Side-chain edits in a minibinder designed against an ArsR family protein

The starting design is a 74-residue minibinder whose two helices lie against a largely helical surface of its target, a bacterial regulatory protein of the ArsR family from Pseudomonadota.

Target sequence: MVNNNSPQLDALFQALSDPTRRSMLQALARQPLKVGELAAPFRMSLAAASKHIKVLEGAGLIRREVEGRTHTCHLKAAPMHAGLEWIRHYERFWNSRLDALEALLEADDAAPSIAPPTPTPPASPKRRKRKNKE

Starting binder sequence: DEDDDDEDDIEIIYEILEELAKEFFEFTDNMMQLFFDLAETSEDGEDIISEFLSFALRIYSRISSILKKLKRRQ

Folding the sequences together gives this model.
Amino acid sequence: MVNNNSPQLDALFQALSDPTRRSMLQALARQPLKVGELAAPFRMSLAAASKHIKVLEGAGLIRREVEGRTHTCHLKAAPMHAGLEWIRHYERFWNSRLDALEALLEADDAAPSIAPPTPTPPASPKRRKRKNKE
Amino acid sequence: DEDDDDEDDIEIIYEILEELAKEFFEFTDNMMQLFFDLAETSEDGEDIISEFLSFALRIYSRISSILKKLKRRQ
Repeated sequence: MVNNNSPQLDALFQALSDPTRRSMLQALARQPLKVGELAAPFRMSLAAASKHIKVLEGAGLIRREVEGRTHTCHLKAAPMHAGLEWIRHYERFWNSRLDALEALLEADDAAPSIAPPTPTPPASPKRRKRKNKE
Repeated sequence: DEDDDDEDDIEIIYEILEELAKEFFEFTDNMMQLFFDLAETSEDGEDIISEFLSFALRIYSRISSILKKLKRRQ
């Protein structure tokens, strides 16, 4: 417990952070699919799809059933217990971004001053448009 | 005049909030669908759906609150 990271939680977070992988899991939740069937809706090569599948497999979210040359992917629900911790981690991420945005607004209200154009990534810190805009 | 930059800053914050809201709802739509499908195959599915919905509503409420503050500034 002295480790700051759970390797399983980290793998789950990485696996779920990509919209293509989330859509793949969605498809597998409905039925098992062969690798080619899983790849087909996403207009990607089988090599690219295999890379996504390896990330999902490493997170424990799918398993492969091999019969001859046929690989069928099955969704695995076992990591869902860690999924609640992932939701809480992701909520902290979103709250941090919204806190920064709201603090900018509240600073405007309480003590009007020139908003800093640089410090937050969403506020485009390298933009000089305030200085050069006109 | 640089003193008029407050109107531009509000518009930038509006644009950032709009992009954040879009990202959030696309993410939650995908994840919500996944969790609904999983509820048919997992005894933990209802708990995960409830927690995810509660999380989504909390973030939505914050986005709505910030949006209302922005509209009052106009």

The binder's first helix runs from target L101, L104 and L105, past W94, to L25 and M80. The second returns along target L84, I87 and L98 and presents basic side chains to the target's acidic E91, D99, E102 and E106. All structures, and all effects of edits on binding, are computed rather than measured. Each variant is compared with the parent sequence, the best design up to that point, and edits always refer to the binder.

The first variant combines D9R and L34I in the first helix, where D9 has no stable partner and L34 rests on target L25. It ranks higher and becomes the parent sequence. R9 forms a salt bridge with target D108 and a hydrogen bond to the backbone of target L104, while I34 touches target L25 and Q26. Replacing an acid with a long, basic side chain plausibly suits this acidic spot, although either edit could be responsible.

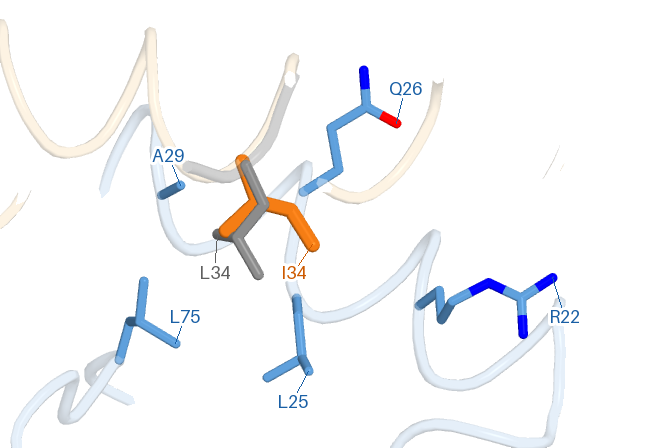
L34I near target L25 and Q26, with the old side chain in gray, the new one in orange and target residues in blue. Dashes in these pictures mark polar contacts in a single prediction; the text goes by what most predictions agree on, which may be fewer bonds.

L17Q and F27L alter a leucine lying against target L101 and a phenylalanine touching target R22 and Y90. The pair is expected to hurt greatly. The binder cannot be placed reliably, so its new contacts are unknown. A polar amide at a hydrophobic contact and the loss of an aromatic ring are both possible causes.

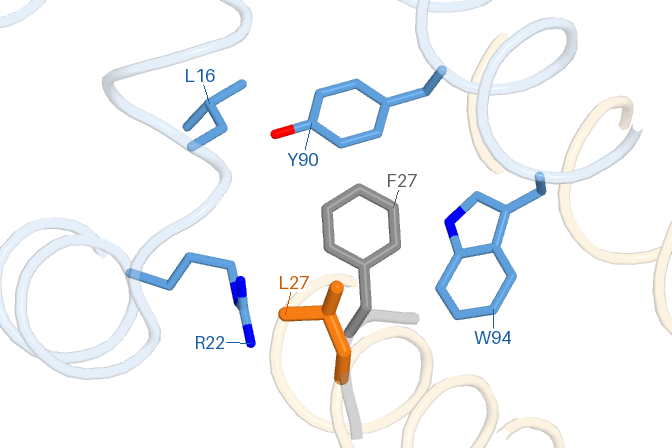
F27L with target L16, R22, Y90 and W94.

D37M replaces an aspartate that touches target A29 and pairs with target R30, and F55N replaces a second-helix ring lying across target I87, Y90 and E91. This variant ranks lower. M37 retains only target A29, and N55 no longer reaches target Y90. The cost may come from the lost salt bridge, the smaller and more polar residue at 55, or both.

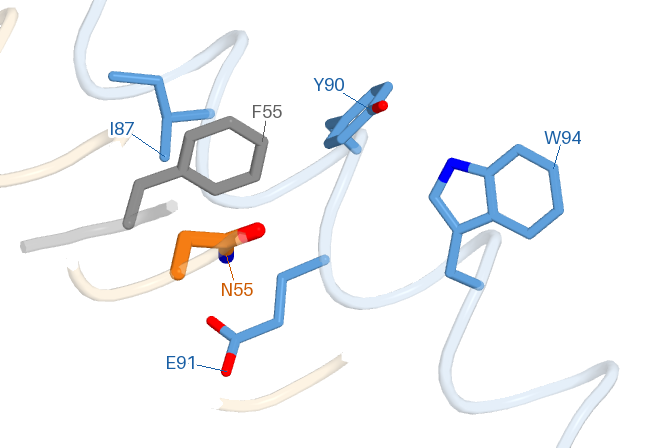
F55N with target I87, Y90, E91 and W94.

S42F changes a serine in the loop between the helices that makes no lasting contact with the target. The edit is expected to help and is carried forward. F42 settles against target M80 and W86, and the binder shifts, with its F27 leaving target R22 for F13 and W94. The new ring probably anchors the loop on a hydrophobic patch that serine left unused.

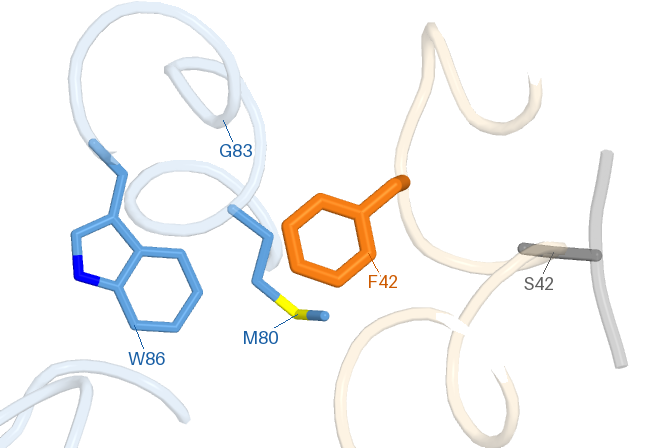
S42F with target M80, G83 and W86.

Nearby in the loop, D44E lengthens an aspartate that only grazes target L84. The result ranks below the parent sequence. E44 reaches target M80 and hydrogen-bonds to target H81, but binder F27 and N30 lose target F13, and binder Q33 loses its hydrogen bond to target R22. The local gain may be outweighed by these losses along the first helix.

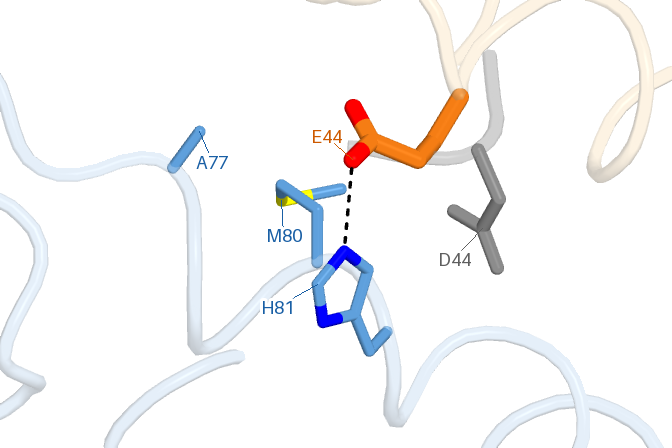
D44E with target A77, M80 and H81.

F24E and F42I replace two rings, the first against target W94 and the second against target M80 and W86. Together they rank far lower, and no dependable model of the complex emerges. Placing a charge against tryptophan is a likely liability, but its effect cannot be separated from that of shrinking the loop residue.

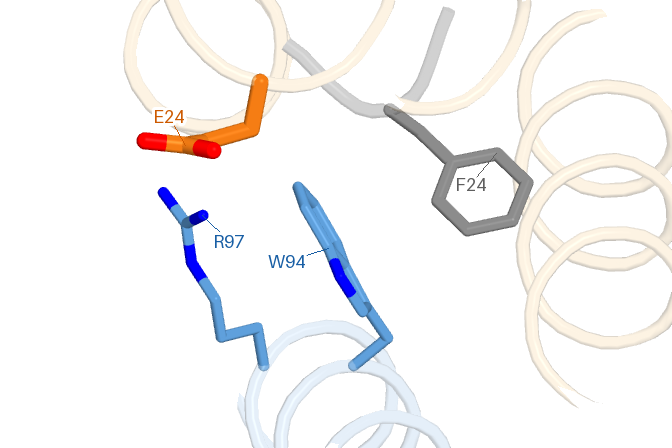
F24E with target W94 and R97.

The next variant carries I13G, E23R and F52G. In the parent sequence, I13 sits among target L101, L104 and L105, E23 touches target W94 and pairs with target R97, and F52 meets target I87. A large drop in rank follows. The binder shifts, both glycines make only marginal contact, and R23 keeps target W94 without the salt bridge. Glycine removes packing surface and tends to destabilize helices, which may compound the charge reversal.

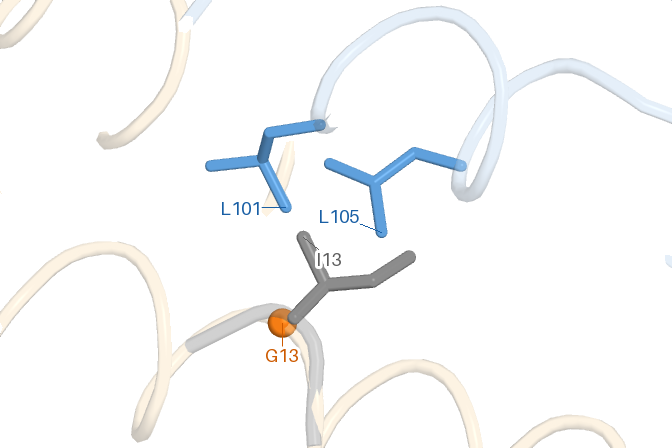
I13G with target L101 and L105.

K69R exchanges one base for another late in the second helix, where lysine pairs with target E102 and E106 and leans on target L105. The exchange is expected to hurt. Arginine keeps the salt bridges but loses target L105, and some distant contacts with target F13 and R22 disappear as others form with W94. Charge alone seems insufficient here, and the slimmer lysine may fit better.

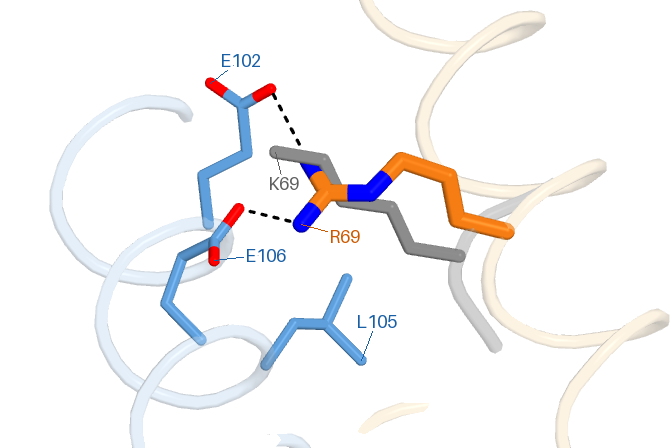
K69R with target E102, L105 and E106.

F24E, F27W and F42R are made together. F24 contacts target W94, F27 contacts target F13, Y90 and W94, and F42 contacts target M80 and W86. The variant falls far below the parent sequence, with a placement too uncertain to interpret. Introducing charges at hydrophobic sites could account for this, leaving open whether tryptophan is tolerated at 27.

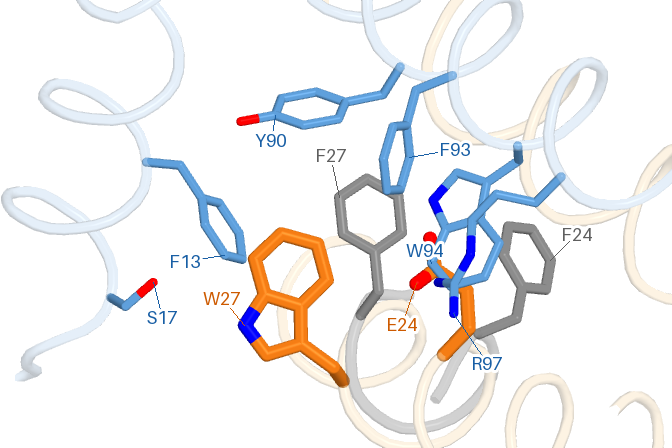
F27W and F24E with target F13, Y90, W94 and R97.

I16F enlarges a first-helix isoleucine that touches target L101. The rank is essentially unchanged, and the edit is not kept. F16 meets the same leucine, while binder L20 gains target W94 and L98 and binder K69 loses its salt bridge to target E106. The position appears to accept a ring without benefiting from it.

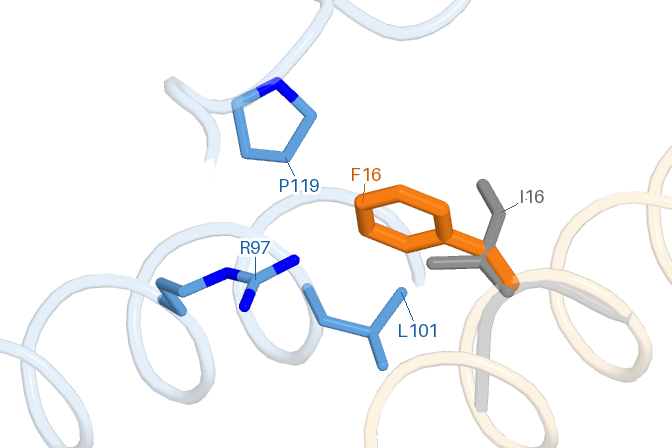
I16F with target R97 and L101.

I13Y and T41I lie toward opposite ends of the first helix, with I13 against target L101, L104 and L105 and T41 against target M80. The combination is expected to hurt substantially. Y13 trades target L101 for D108, I41 meets target L25 and L75, and the binder shifts, losing the hydrogen bond made by its R9. Tyrosine may be too bulky or polar for the leucine cluster, though this variant does not isolate it.

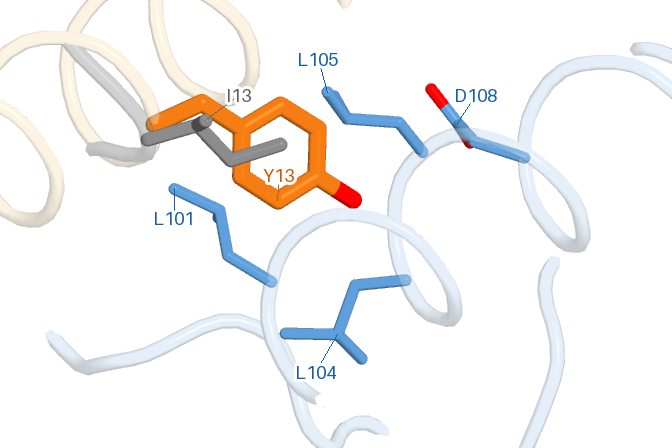
I13Y with target L101, L104, L105 and D108.

F24I, L38N and R62Q span both helices. F24 touches target W94, and L38 touches target R22, L25 and M80. R62 hydrogen-bonds to target N95, lies along target L98 and pairs with target D99 and E102. This variant ranks much lower and yields no trustworthy arrangement on the target. Each edit could contribute, since isoleucine lacks the ring, asparagine is polar and glutamine cannot form salt bridges.

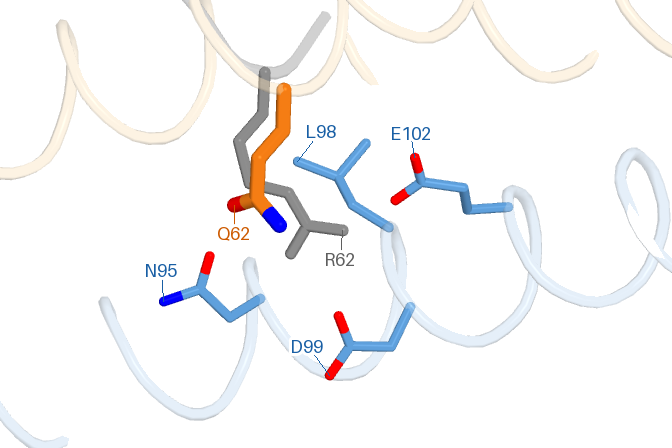
R62Q with target N95, L98, D99 and E102.

Another variant joins E2N, T41I and F52L. E2 has no regular contact with the target, T41 touches target M80, and F52 touches target I87. It ranks higher, and all three edits enter the parent sequence. I41 nestles among target L25, A29, L75 and M80, whereas N2 remains unengaged and L52 only brushes target I87. Fuller hydrophobic packing at 41 is the most visible explanation, though not a proven one, and it points suspicion at I13Y in the earlier pairing.

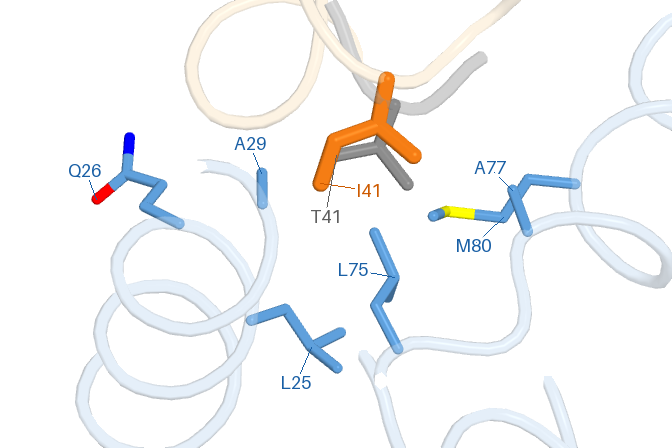
T41I with target L25, A29, L75 and M80.

D6K and Q33E change charges on the first helix, where D6 has no consistent partner and Q33 hydrogen-bonds to target R22. They are expected to hurt considerably. K6 touches target D108 and E33 forms a salt bridge with target R22, while binder N30 loses its packing against target S17. These mostly favorable-looking contacts do not explain so large a drop.

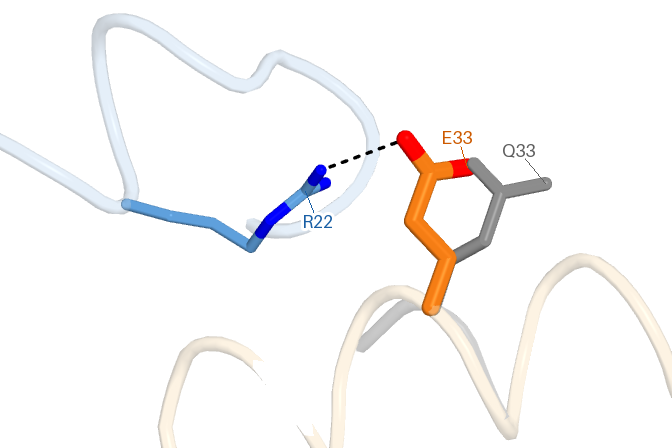
Q33E with target R22.

I13Y is next combined with D47R and I48L in the second helix. I13 occupies the target's leucine cluster, D47 has no settled contact, and I48 touches target G83. The variant ranks far lower. Y13 again gives up target L101 and the binder again shifts, despite a hydrogen bond from the tyrosine to target D108. L48 adds target M80 and L84, while R47 touches target L84 but approaches the like-charged target R88. The repeated pattern suggests that tyrosine fits poorly, with repulsion a possible further cost.

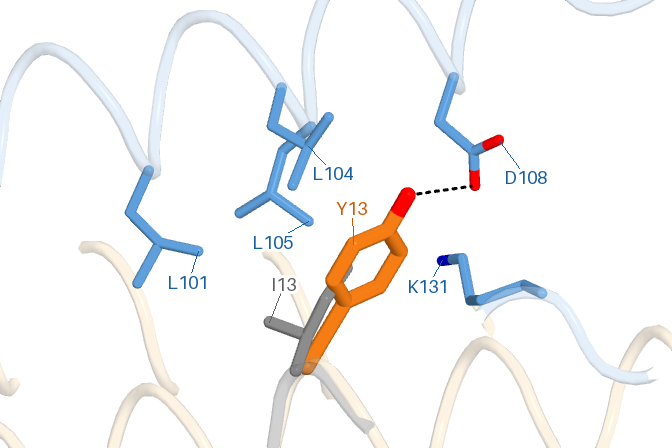
I13Y beside target L101, L104, L105 and D108.

L20F, Q33E and F55I alter a leucine against target R97, the glutamine bonded to target R22, and the ring spanning target I87, Y90, E91 and W94. The set is expected to hurt. F20 adds target W94 and L98, and E33 pairs with target R22, but I55 loses both aromatic partners and binder N30 separates from target F13 and S17. Both F55 replacements thus lose target Y90, and both Q33E variants disturb binder N30, so either position may be at fault.

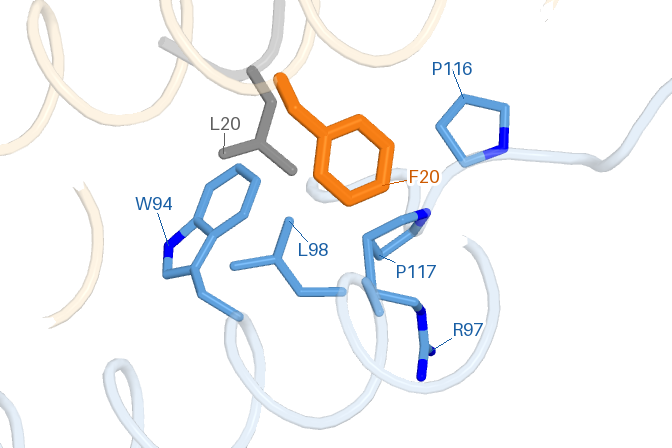
L20F with target W94, R97 and L98.

E23D shortens the glutamate that touches target W94 and pairs with target R97, while E43Y replaces a loop residue resting on target H81. The variant ranks about level with the parent sequence, which is retained. D23 keeps target W94 but loses the salt bridge. Y43 lies against target M80 and G83 and hydrogen-bonds to the M80 backbone, as binder I41 leaves target L25, L75 and M80. Gains and losses may roughly cancel.

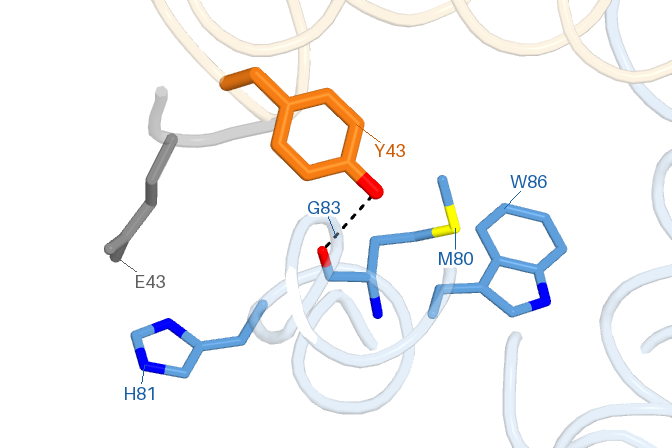
E43Y with target M80, H81, G83 and W86.

E23F, made alone, puts a ring in place of the same glutamate beside target W94 and R97. It ranks lower. F23 scarcely reaches the tryptophan and cannot form a salt bridge with the arginine, so it probably surrenders a useful interaction for little in return.

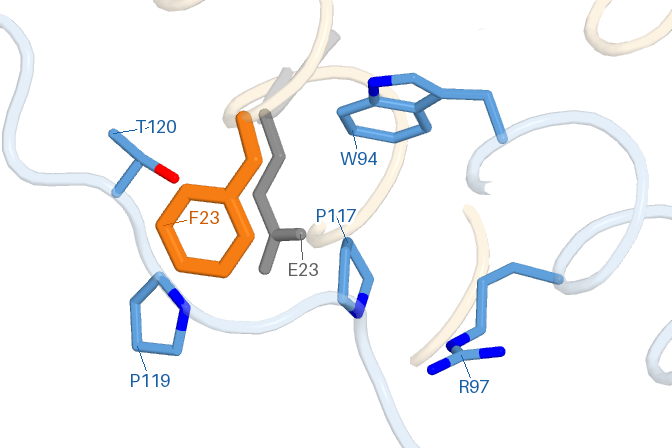
E23F with target W94 and R97.

The best design overall carries E2N, D9R, L34I, T41I, S42F and F52L. It ranks far higher than the starting design, and its interface is predicted with confidence.

Final binder sequence: DNDDDDEDRIEIIYEILEELAKEFFEFTDNMMQIFFDLAEIFEDGEDIISELLSFALRIYSRISSILKKLKRRQ

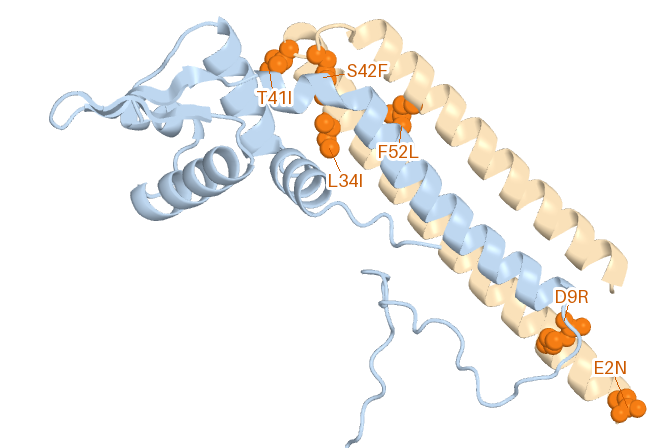
The final complex, with the target in pale blue, the binder in pale orange and side chains that differ from the start as orange spheres.

The predictions favor a binder that covers the target's long hydrophobic surface with side chains matched to each patch. At one end, isoleucine at binder position 13 suits target L101, L104 and L105. In the middle, phenylalanines at 24, 27 and 55 meet the aromatic patch formed by target F13, Y90 and W94, and every variant replacing one ranks lower, although always alongside other edits. At the loop end, isoleucine at 41 fits among target L25, A29, L75 and M80, and phenylalanine at 42 covers target M80 and W86, the only gain traced to a single edit.

Around this core, the predictions favor complementary charges: arginine at 62 and lysine at 69 facing target D99, E102 and E106, and an acid at 23 near target R97. Arginine at 9 and isoleucine at 34 are supported as a pair. Changes to avoid, mostly inferred from combined edits, are charged or polar residues at the core hydrophobic positions, glycine or tyrosine at 13, and glutamate at 33. Even conservative edits such as D44E and K69R are expected to hurt, so a contact gained or preserved locally should be weighed against those lost elsewhere.